Interviewer: How does a binder settle onto a surface that mixes arginines with hydrophobic side chains and exposed backbone? That is the problem posed by this site on a DUF1643 domain-containing protein from Blastococcus. Our binder is a nanobody, and both chains are numbered sequentially.

The target is: MEAFTQLAGRHGLEDRAGTSPDGLPERYLYSPDMAHRYAFGRWWADPDLSTTDIWVLLNPATGDTEKRRRPTLDRCIARSRNAGRSGLLVVNLFAYRHTDPRTLRRAAEPVGPANDDSLRTFTAAAPRTIVAWGNGGSLHGRSREVAPLLDSPLCLGTTGRGEPLHPLYVPGDAVLVPWAPR

The starting nanobody is: QVQLQESGGGLVQAGESLRLSCAASGGLDDIDVMGWFRQAPGKEREFVASIELEDSETYAMDFVKGRFTISRDNSKNTLYLQMNSLKPEDTAVYYCAAGDIFFDSDFEEGYDYWGQGTQVTVSS

Backbone model:
Amino acid sequence: MEAFTQLAGRHGLEDRAGTSPDGLPERYLYSPDMAHRYAFGRWWADPDLSTTDIWVLLNPATGDTEKRRRPTLDRCIARSRNAGRSGLLVVNLFAYRHTDPRTLRRAAEPVGPANDDSLRTFTAAAPRTIVAWGNGGSLHGRSREVAPLLDSPLCLGTTGRGEPLHPLYVPGDAVLVPWAPR
Amino acid sequence: QVQLQESGGGLVQAGESLRLSCAASGGLDDIDVMGWFRQAPGKEREFVASIELEDSETYAMDFVKGRFTISRDNSKNTLYLQMNSLKPEDTAVYYCAAGDIFFDSDFEEGYDYWGQGTQVTVSS
Repeated sequence: MEAFTQLAGRHGLEDRAGTSPDGLPERYLYSPDMAHRYAFGRWWADPDLSTTDIWVLLNPATGDTEKRRRPTLDRCIARSRNAGRSGLLVVNLFAYRHTDPRTLRRAAEPVGPANDDSLRTFTAAAPRTIVAWGNGGSLHGRSREVAPLLDSPLCLGTTGRGEPLHPLYVPGDAVLVPWAPR
Repeated sequence: QVQLQESGGGLVQAGESLRLSCAASGGLDDIDVMGWFRQAPGKEREFVASIELEDSETYAMDFVKGRFTISRDNSKNTLYLQMNSLKPEDTAVYYCAAGDIFFDSDFEEGYDYWGQGTQVTVSS
């Protein structure tokens, strides 16, 4: 959990606590203007990065109320719970958040200045990193930029282009395998 | 601006097949993915299948795997959904959609353009 405080200090980020609709502790790492979300964590036991799965997805969901059903997040949570983890932490290839996620292609700073350090720091602090950003990860060559920042990433399989499959495209019992860029 | 028109819906009996078509018009230059969604009465709209325009890679939900096949014609302006072994639970309005490849959001948020829908009714 020190990683949140360290990143917030290094980059001047907002380190916020929250609660899921069903009462689970959450923690967020935002830029001061809220234009970027560098991390989102939810725990169903005591928050501890040593028992937390890191999920690397494409971009933050925004305009969401944490009250809405989130099929992608629900699928990730189910996999991490079934694997005996205490929580998950979502980090992204692009930290840019907007009420309309389709603006990502036109964003002036789609990655965000703290995102590479956040990816490196969180994946080093946790035992398992799962990549699942889909073919969208090729935008701006980002998946290849991120690959060397990650510690031994796992995936749910790969697309025909070698990008890691999105969680909604695979069965809930799919086996995690090592991932590397092509 | 992309415009989508579904056709091919109708009333069929369980076990029969139906093919939906979606004619796309307008500029597709900024479109990376096309797909089918469906909405049964009183339920939320749900993703069925998609195809990526660049390499024709397809995805389909488990509840339709082996029964439904998504495809495009050679011109790549028409999207199809071949629906085999139809069941009463497949009864829904089927929507064609087109958009970007942002899969980190829930499926619907990656689709900018939507058709009006075509009704499929499967009687037992």

Designer: All structures and binding effects here are computational predictions, with no experimental measurements behind them. At the start, the binder's D32 and D100 form salt bridges with target R105, and its E54, D106, E109 and D112 pair with target R161, R70, R68 and R102, respectively. Binder Y59 and F107 lie against a patch formed by target L165, L168 and Y169.

Interviewer: Take a mutant with three CDR3 changes: D to S at position 100, F to Y at position 103 and D to G at position 104. Besides D100's salt bridge, F103 grazes target L58, and D104 rests on L58 and hydrogen bonds to its backbone. What happens?

Designer: It ranks higher and becomes the current lead. S100 meets target R102, Y103 meets target H166, and the G104 backbone hydrogen bonds to target N59. Binder F102 and F107 also reach target L139 and H166, respectively. Glycine may let the loop settle closer, but the three mutations share the credit.

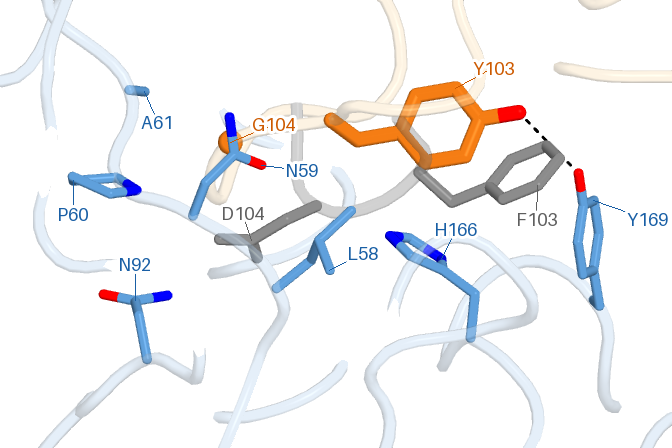
D to G at position 104 and F to Y at position 103 near target L58, N59 and H166, with old side chains gray, new ones orange and target residues blue. In every panel, a dashed line is a polar contact in that particular model; the discussion ignores those that don't recur across predictions.

Interviewer: What about D to Q at position 112? This CDR3 aspartate touches target R102 and forms a salt bridge with it, while sitting near the target's own D100.

Designer: The mutant ranks higher and takes over as the lead. Q112 still touches R102, and binder Y113 gains a hydrogen bond to it, although S100 loses contact. Relief from the nearby negative charge probably outweighs the lost salt bridge.

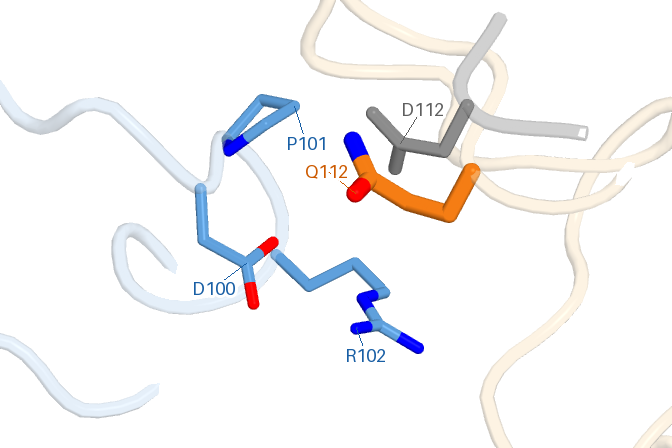
D to Q at position 112, with target D100, P101 and R102.

Interviewer: In CDR2, E57 touches target T159 and hydrogen bonds to target N135 and the G160 backbone. How does E to Q at position 57 fare?

Designer: It ranks about the same, so the lead stands. Q57 keeps the T159 and G160 contacts but drops the bond to N135, and binder Y59 leaves target L165. The negative charge seems dispensable here.

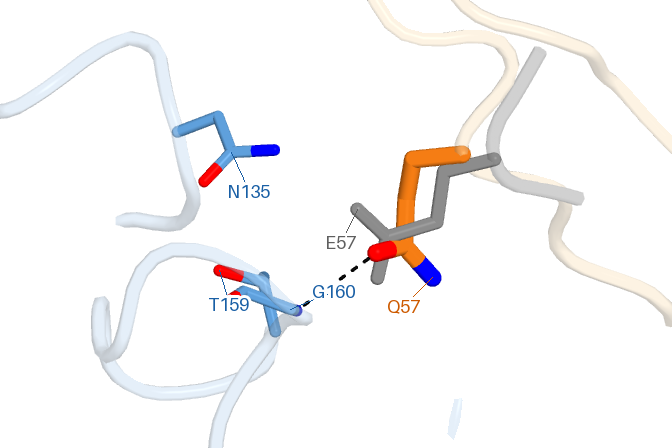
E to Q at position 57, with target N135, T159 and G160.

Interviewer: And E to L at position 57, replacing that same hydrogen-bonding glutamate?

Designer: That ranks lower and is set aside. L57 touches target T159 and Y169 but makes neither hydrogen bond. Nearby contacts shuffle, with binder F47, Y59 and F107 each losing one and E52, E54 and D55 each gaining one. Since glutamine is tolerated, the polar link to the G160 backbone may be what matters.

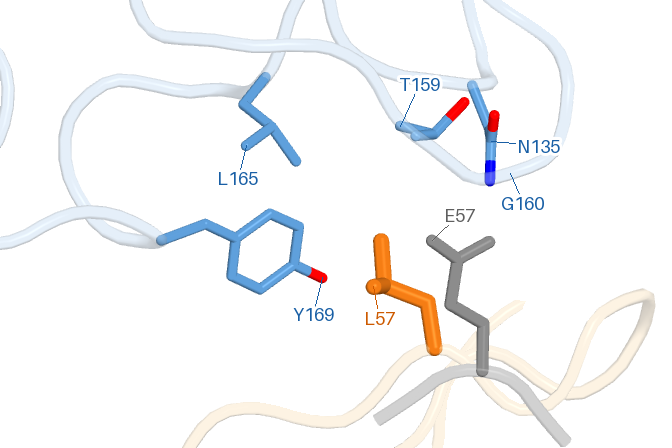
E to L at position 57, with target N135, T159, G160 and Y169.

Interviewer: Back in CDR3, consider I to L at position 101 with F to V at position 107. I101 touches target N135 and G136, while F107 covers target H166, L168 and Y169.

Designer: This pair ranks higher and is now the current lead. L101 keeps only G136, and V107 keeps L168 and Y169. Binder S100 returns to target R102, while Y113 loses its bond there and F102 leaves target P101. The contacts don't explain the gain. Shape may fit better, but neither mutation is isolated.

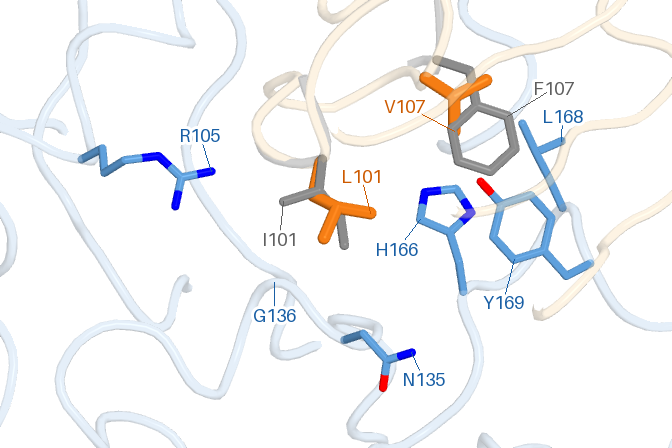
F to V at position 107 and I to L at position 101, with target N135, G136, H166, L168 and Y169.

Interviewer: Binder F102 nestles among target L104, R105, G136 and L139. What does F to M at position 102 do?

Designer: The ranking is essentially unchanged, and we keep the lead. Methionine reaches the same residues, though binder G104 loses its bond to target N59. A flexible hydrophobic chain can apparently stand in for the ring.

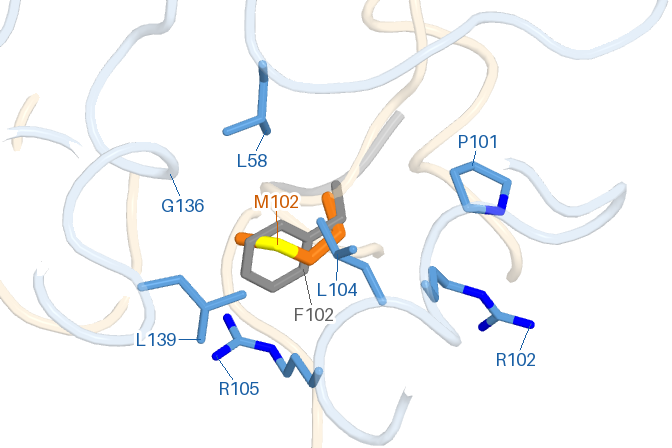
F to M at position 102, with target L104, R105, G136 and L139.

Interviewer: Suppose we combine F to Y at position 102, V to Y at position 107 and Q to D at position 112. In the lead, F102 fills that hydrophobic niche, V107 touches target L168 and Y169, and Q112 touches target R102.

Designer: The combination ranks lower and is dropped. Y102 leaves the niche and only brushes target L58 and N59. Y107 adds hydrogen bonds to target R75 and the L168 backbone, while D112 restores both the salt bridge and the closeness to target D100. Binder Y59 and M61 lose contacts. The emptied niche and returning repulsion are plausible costs that the new bonds fail to repay.

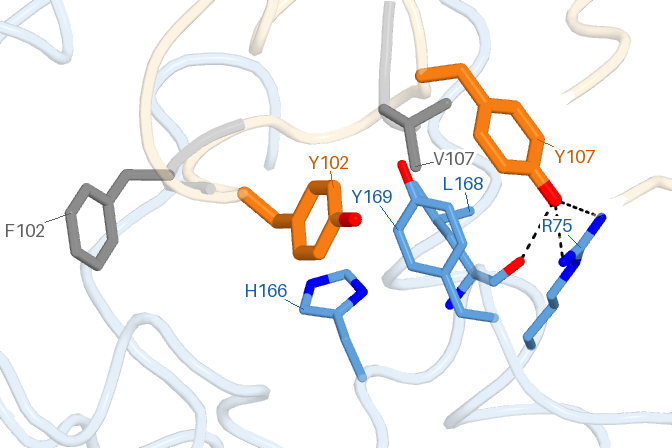
F to Y at position 102 and V to Y at position 107, with the old binder laid onto the new pose beside target R75, H166, L168 and Y169.

Interviewer: How about D to T at position 32, E to L at position 54 and F to W at position 102? D32, in CDR1, pairs with target R105. E54, in CDR2, now only skims target R161, and F102 sits in its niche.

Designer: This one ranks far lower, leaving the lead in place. T32 hardly reaches R105, L54 remains marginal, and W102 trades the niche for target P101. Binder L101 and V107 lose target G136 and Y169, respectively. Losing both the salt bridge and the hydrophobic packing around R105 could explain it, though the blame can't be divided.

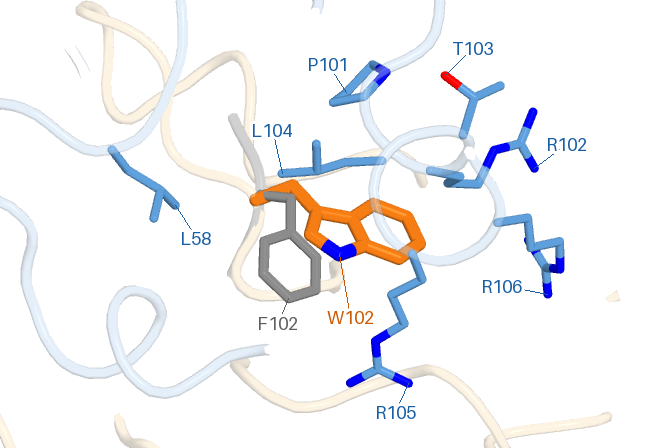
F to W at position 102, with target P101, L104 and R105.

Interviewer: Then there is L to Q at position 101 with S to R at position 105. L101 rests against target G136, while S105 touches target A61 and bonds to target T72 through its backbone.

Designer: The mutant ranks far lower and isn't kept. Q101 touches target N135 and bonds to the G136 backbone. R105 of the binder retains the serine's contacts and adds a bond to the target H98 backbone, while S100 loses target R102. These contacts don't account for the drop. Burying a polar group, or bringing an arginine to an arginine-rich site, might.

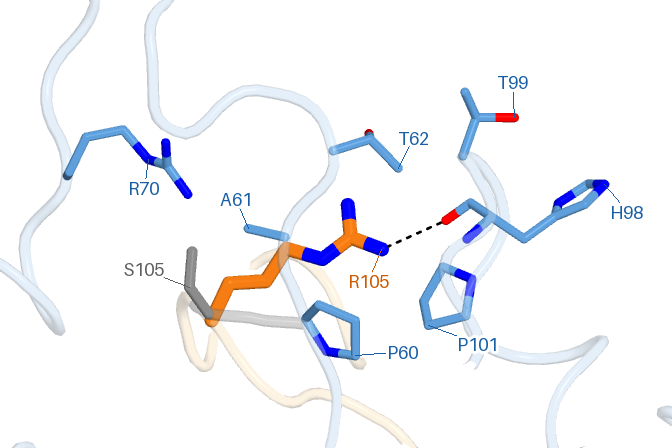
S to R at position 105, with target A61, R70 and H98.

Interviewer: What follows from D to Y at position 55, L to V at position 101 and Y to K at position 103? D55, in CDR2, forms a salt bridge with target R161, L101 touches target G136, and Y103 touches target H166.

Designer: Together they rank far lower, so the lead holds. Y55 lies against R161 without the charge pairing, and V101 and K103 make only glancing contacts. Binder D106 loses part of its hold on target R70 and T72, and V107 leaves target Y169. Despite new bonds from binder E109 and Y113, the loop seems less well seated, with no single culprit established.

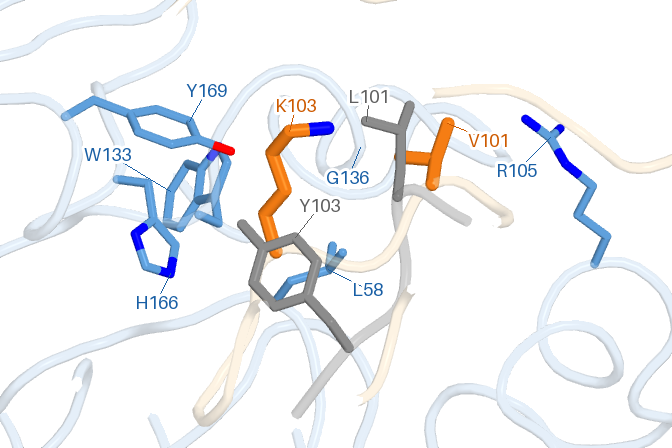
Y to K at position 103 and L to V at position 101, with the old binder laid onto the new pose beside target L58, G136, H166 and Y169.

Interviewer: And Y to F at position 103 alone, where the tyrosine meets target H166?

Designer: It ranks level with the lead, which stays. F103 still meets H166, with some contacts traded elsewhere in the loop. The ring appears sufficient, so the hydroxyl is unlikely to explain the gain when tyrosine first came in.

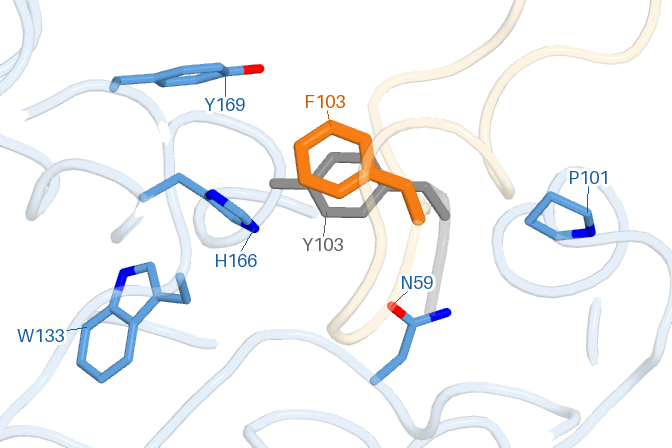
Y to F at position 103, with target H166 and Y169.

Interviewer: What of F to W at position 102 by itself, replacing the ring among target L104, R105, G136 and L139?

Designer: Tryptophan ranks lower and is not adopted. Like tyrosine, it ends up outside the niche, just skimming target L58 and N59. Since methionine fits, the space probably accepts hydrophobic groups only up to about phenylalanine's size.

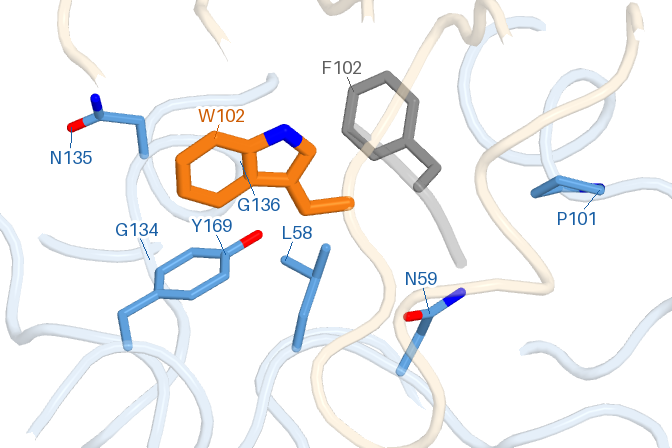
F to W at position 102, with target L58, N59, P101 and G136.

Interviewer: Binder G104 hydrogen bonds to target N59 through its backbone. How does G to N at position 104 compare?

Designer: It ranks far lower, and glycine stays. N104 keeps that bond, adds one to the N59 backbone, and presses against target L57, N59 and P60. The extra contacts may reflect crowding, or the loop may need a conformation that glycine adopts more easily. Either would fit the earlier gain when aspartate was replaced here.

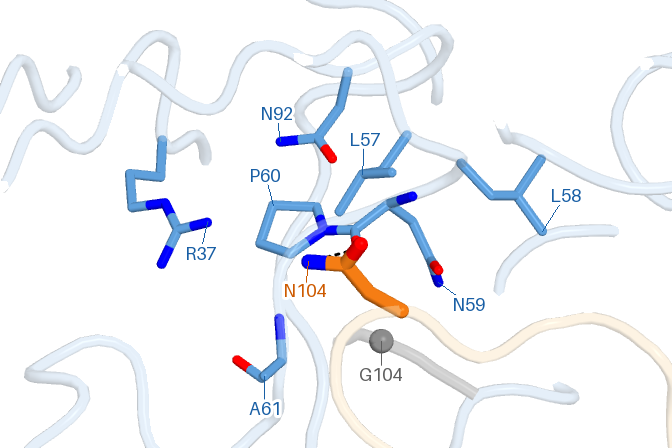
G to N at position 104, with target L57, N59 and P60.

Interviewer: Consider Y to R at position 59 with D to Y at position 106. Y59, in CDR2, bonds to target N135 and lies against L165 and Y169. D106 pairs with target R70 and bonds to both the side chain and backbone of target T72.

Designer: The pair ranks far lower and is discarded. The prediction can't place this binder reliably, so there are no new contacts to trust. Removing two well-connected residues while raising the net charge is a plausible cause, but their effects can't be separated.

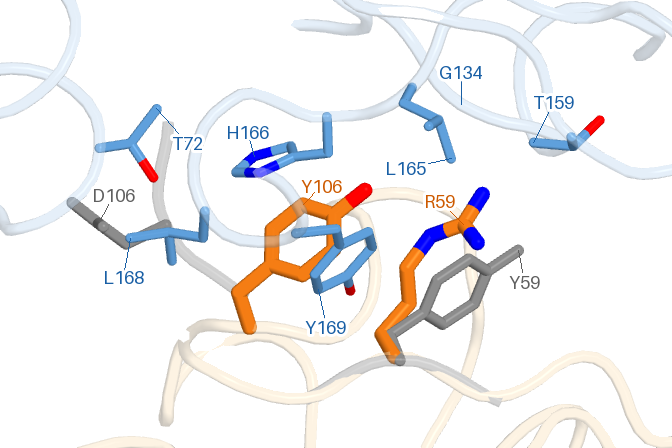
D to Y at position 106 and Y to R at position 59, with the mutant laid onto the earlier design's pose beside target T72, L165 and Y169.

Interviewer: And L to S at position 101, where leucine touches only target G136?

Designer: That mutation alone ranks far lower, so leucine remains. S101 finds no consistent partner on the target. Leucine's bulk may cover the surface at G136 or support the loop, which also fits the poor showing of the mutants carrying valine or glutamine here.

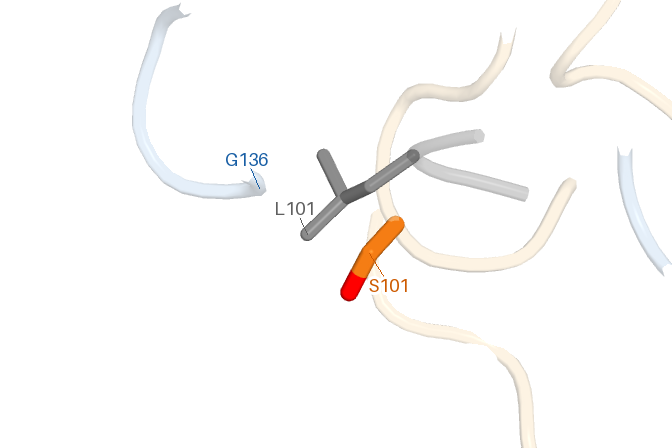
L to S at position 101, with target G136.

Interviewer: Which design comes out on top?

Designer: The current lead, carrying S100, L101, Y103, G104, V107 and Q112, all in CDR3. It ranks far higher than the start, and its interface is predicted with confidence.

Its sequence is: QVQLQESGGGLVQAGESLRLSCAASGGLDDIDVMGWFRQAPGKEREFVASIELEDSETYAMDFVKGRFTISRDNSKNTLYLQMNSLKPEDTAVYYCAAGSLFYGSDVEEGYQYWGQGTQVTVSS

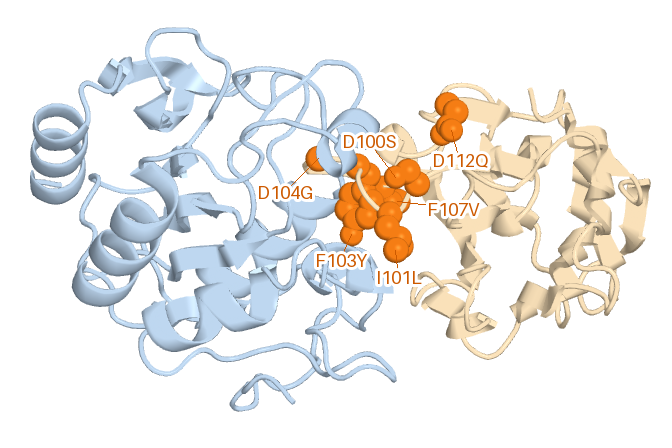
The whole final complex, with the target pale blue, the binder pale orange and side chains that differ from the start as orange spheres.

Interviewer: So what does this target want from a binder?

Designer: The predictions favor a closely fitting CDR3, with leucine at 101, phenylalanine or methionine at 102, an aromatic ring at 103 and glycine at 104. They prefer glutamine to aspartate at 112, near target D100, and glutamate or glutamine to leucine at 57.

The best model also sets binder Y59 and V107, with framework F47 and M61, against the patch around target L168 and Y169. Binder D32, D55, D62, D106 and E109 pair with target arginines. These look worth keeping, though none is tested alone.

The predictions argue against a small polar residue at 101, larger rings at 102 and asparagine at 104. They also discourage counting on extra hydrogen bonds or salt bridges, which seem to help only when the shape and neighboring charges suit them.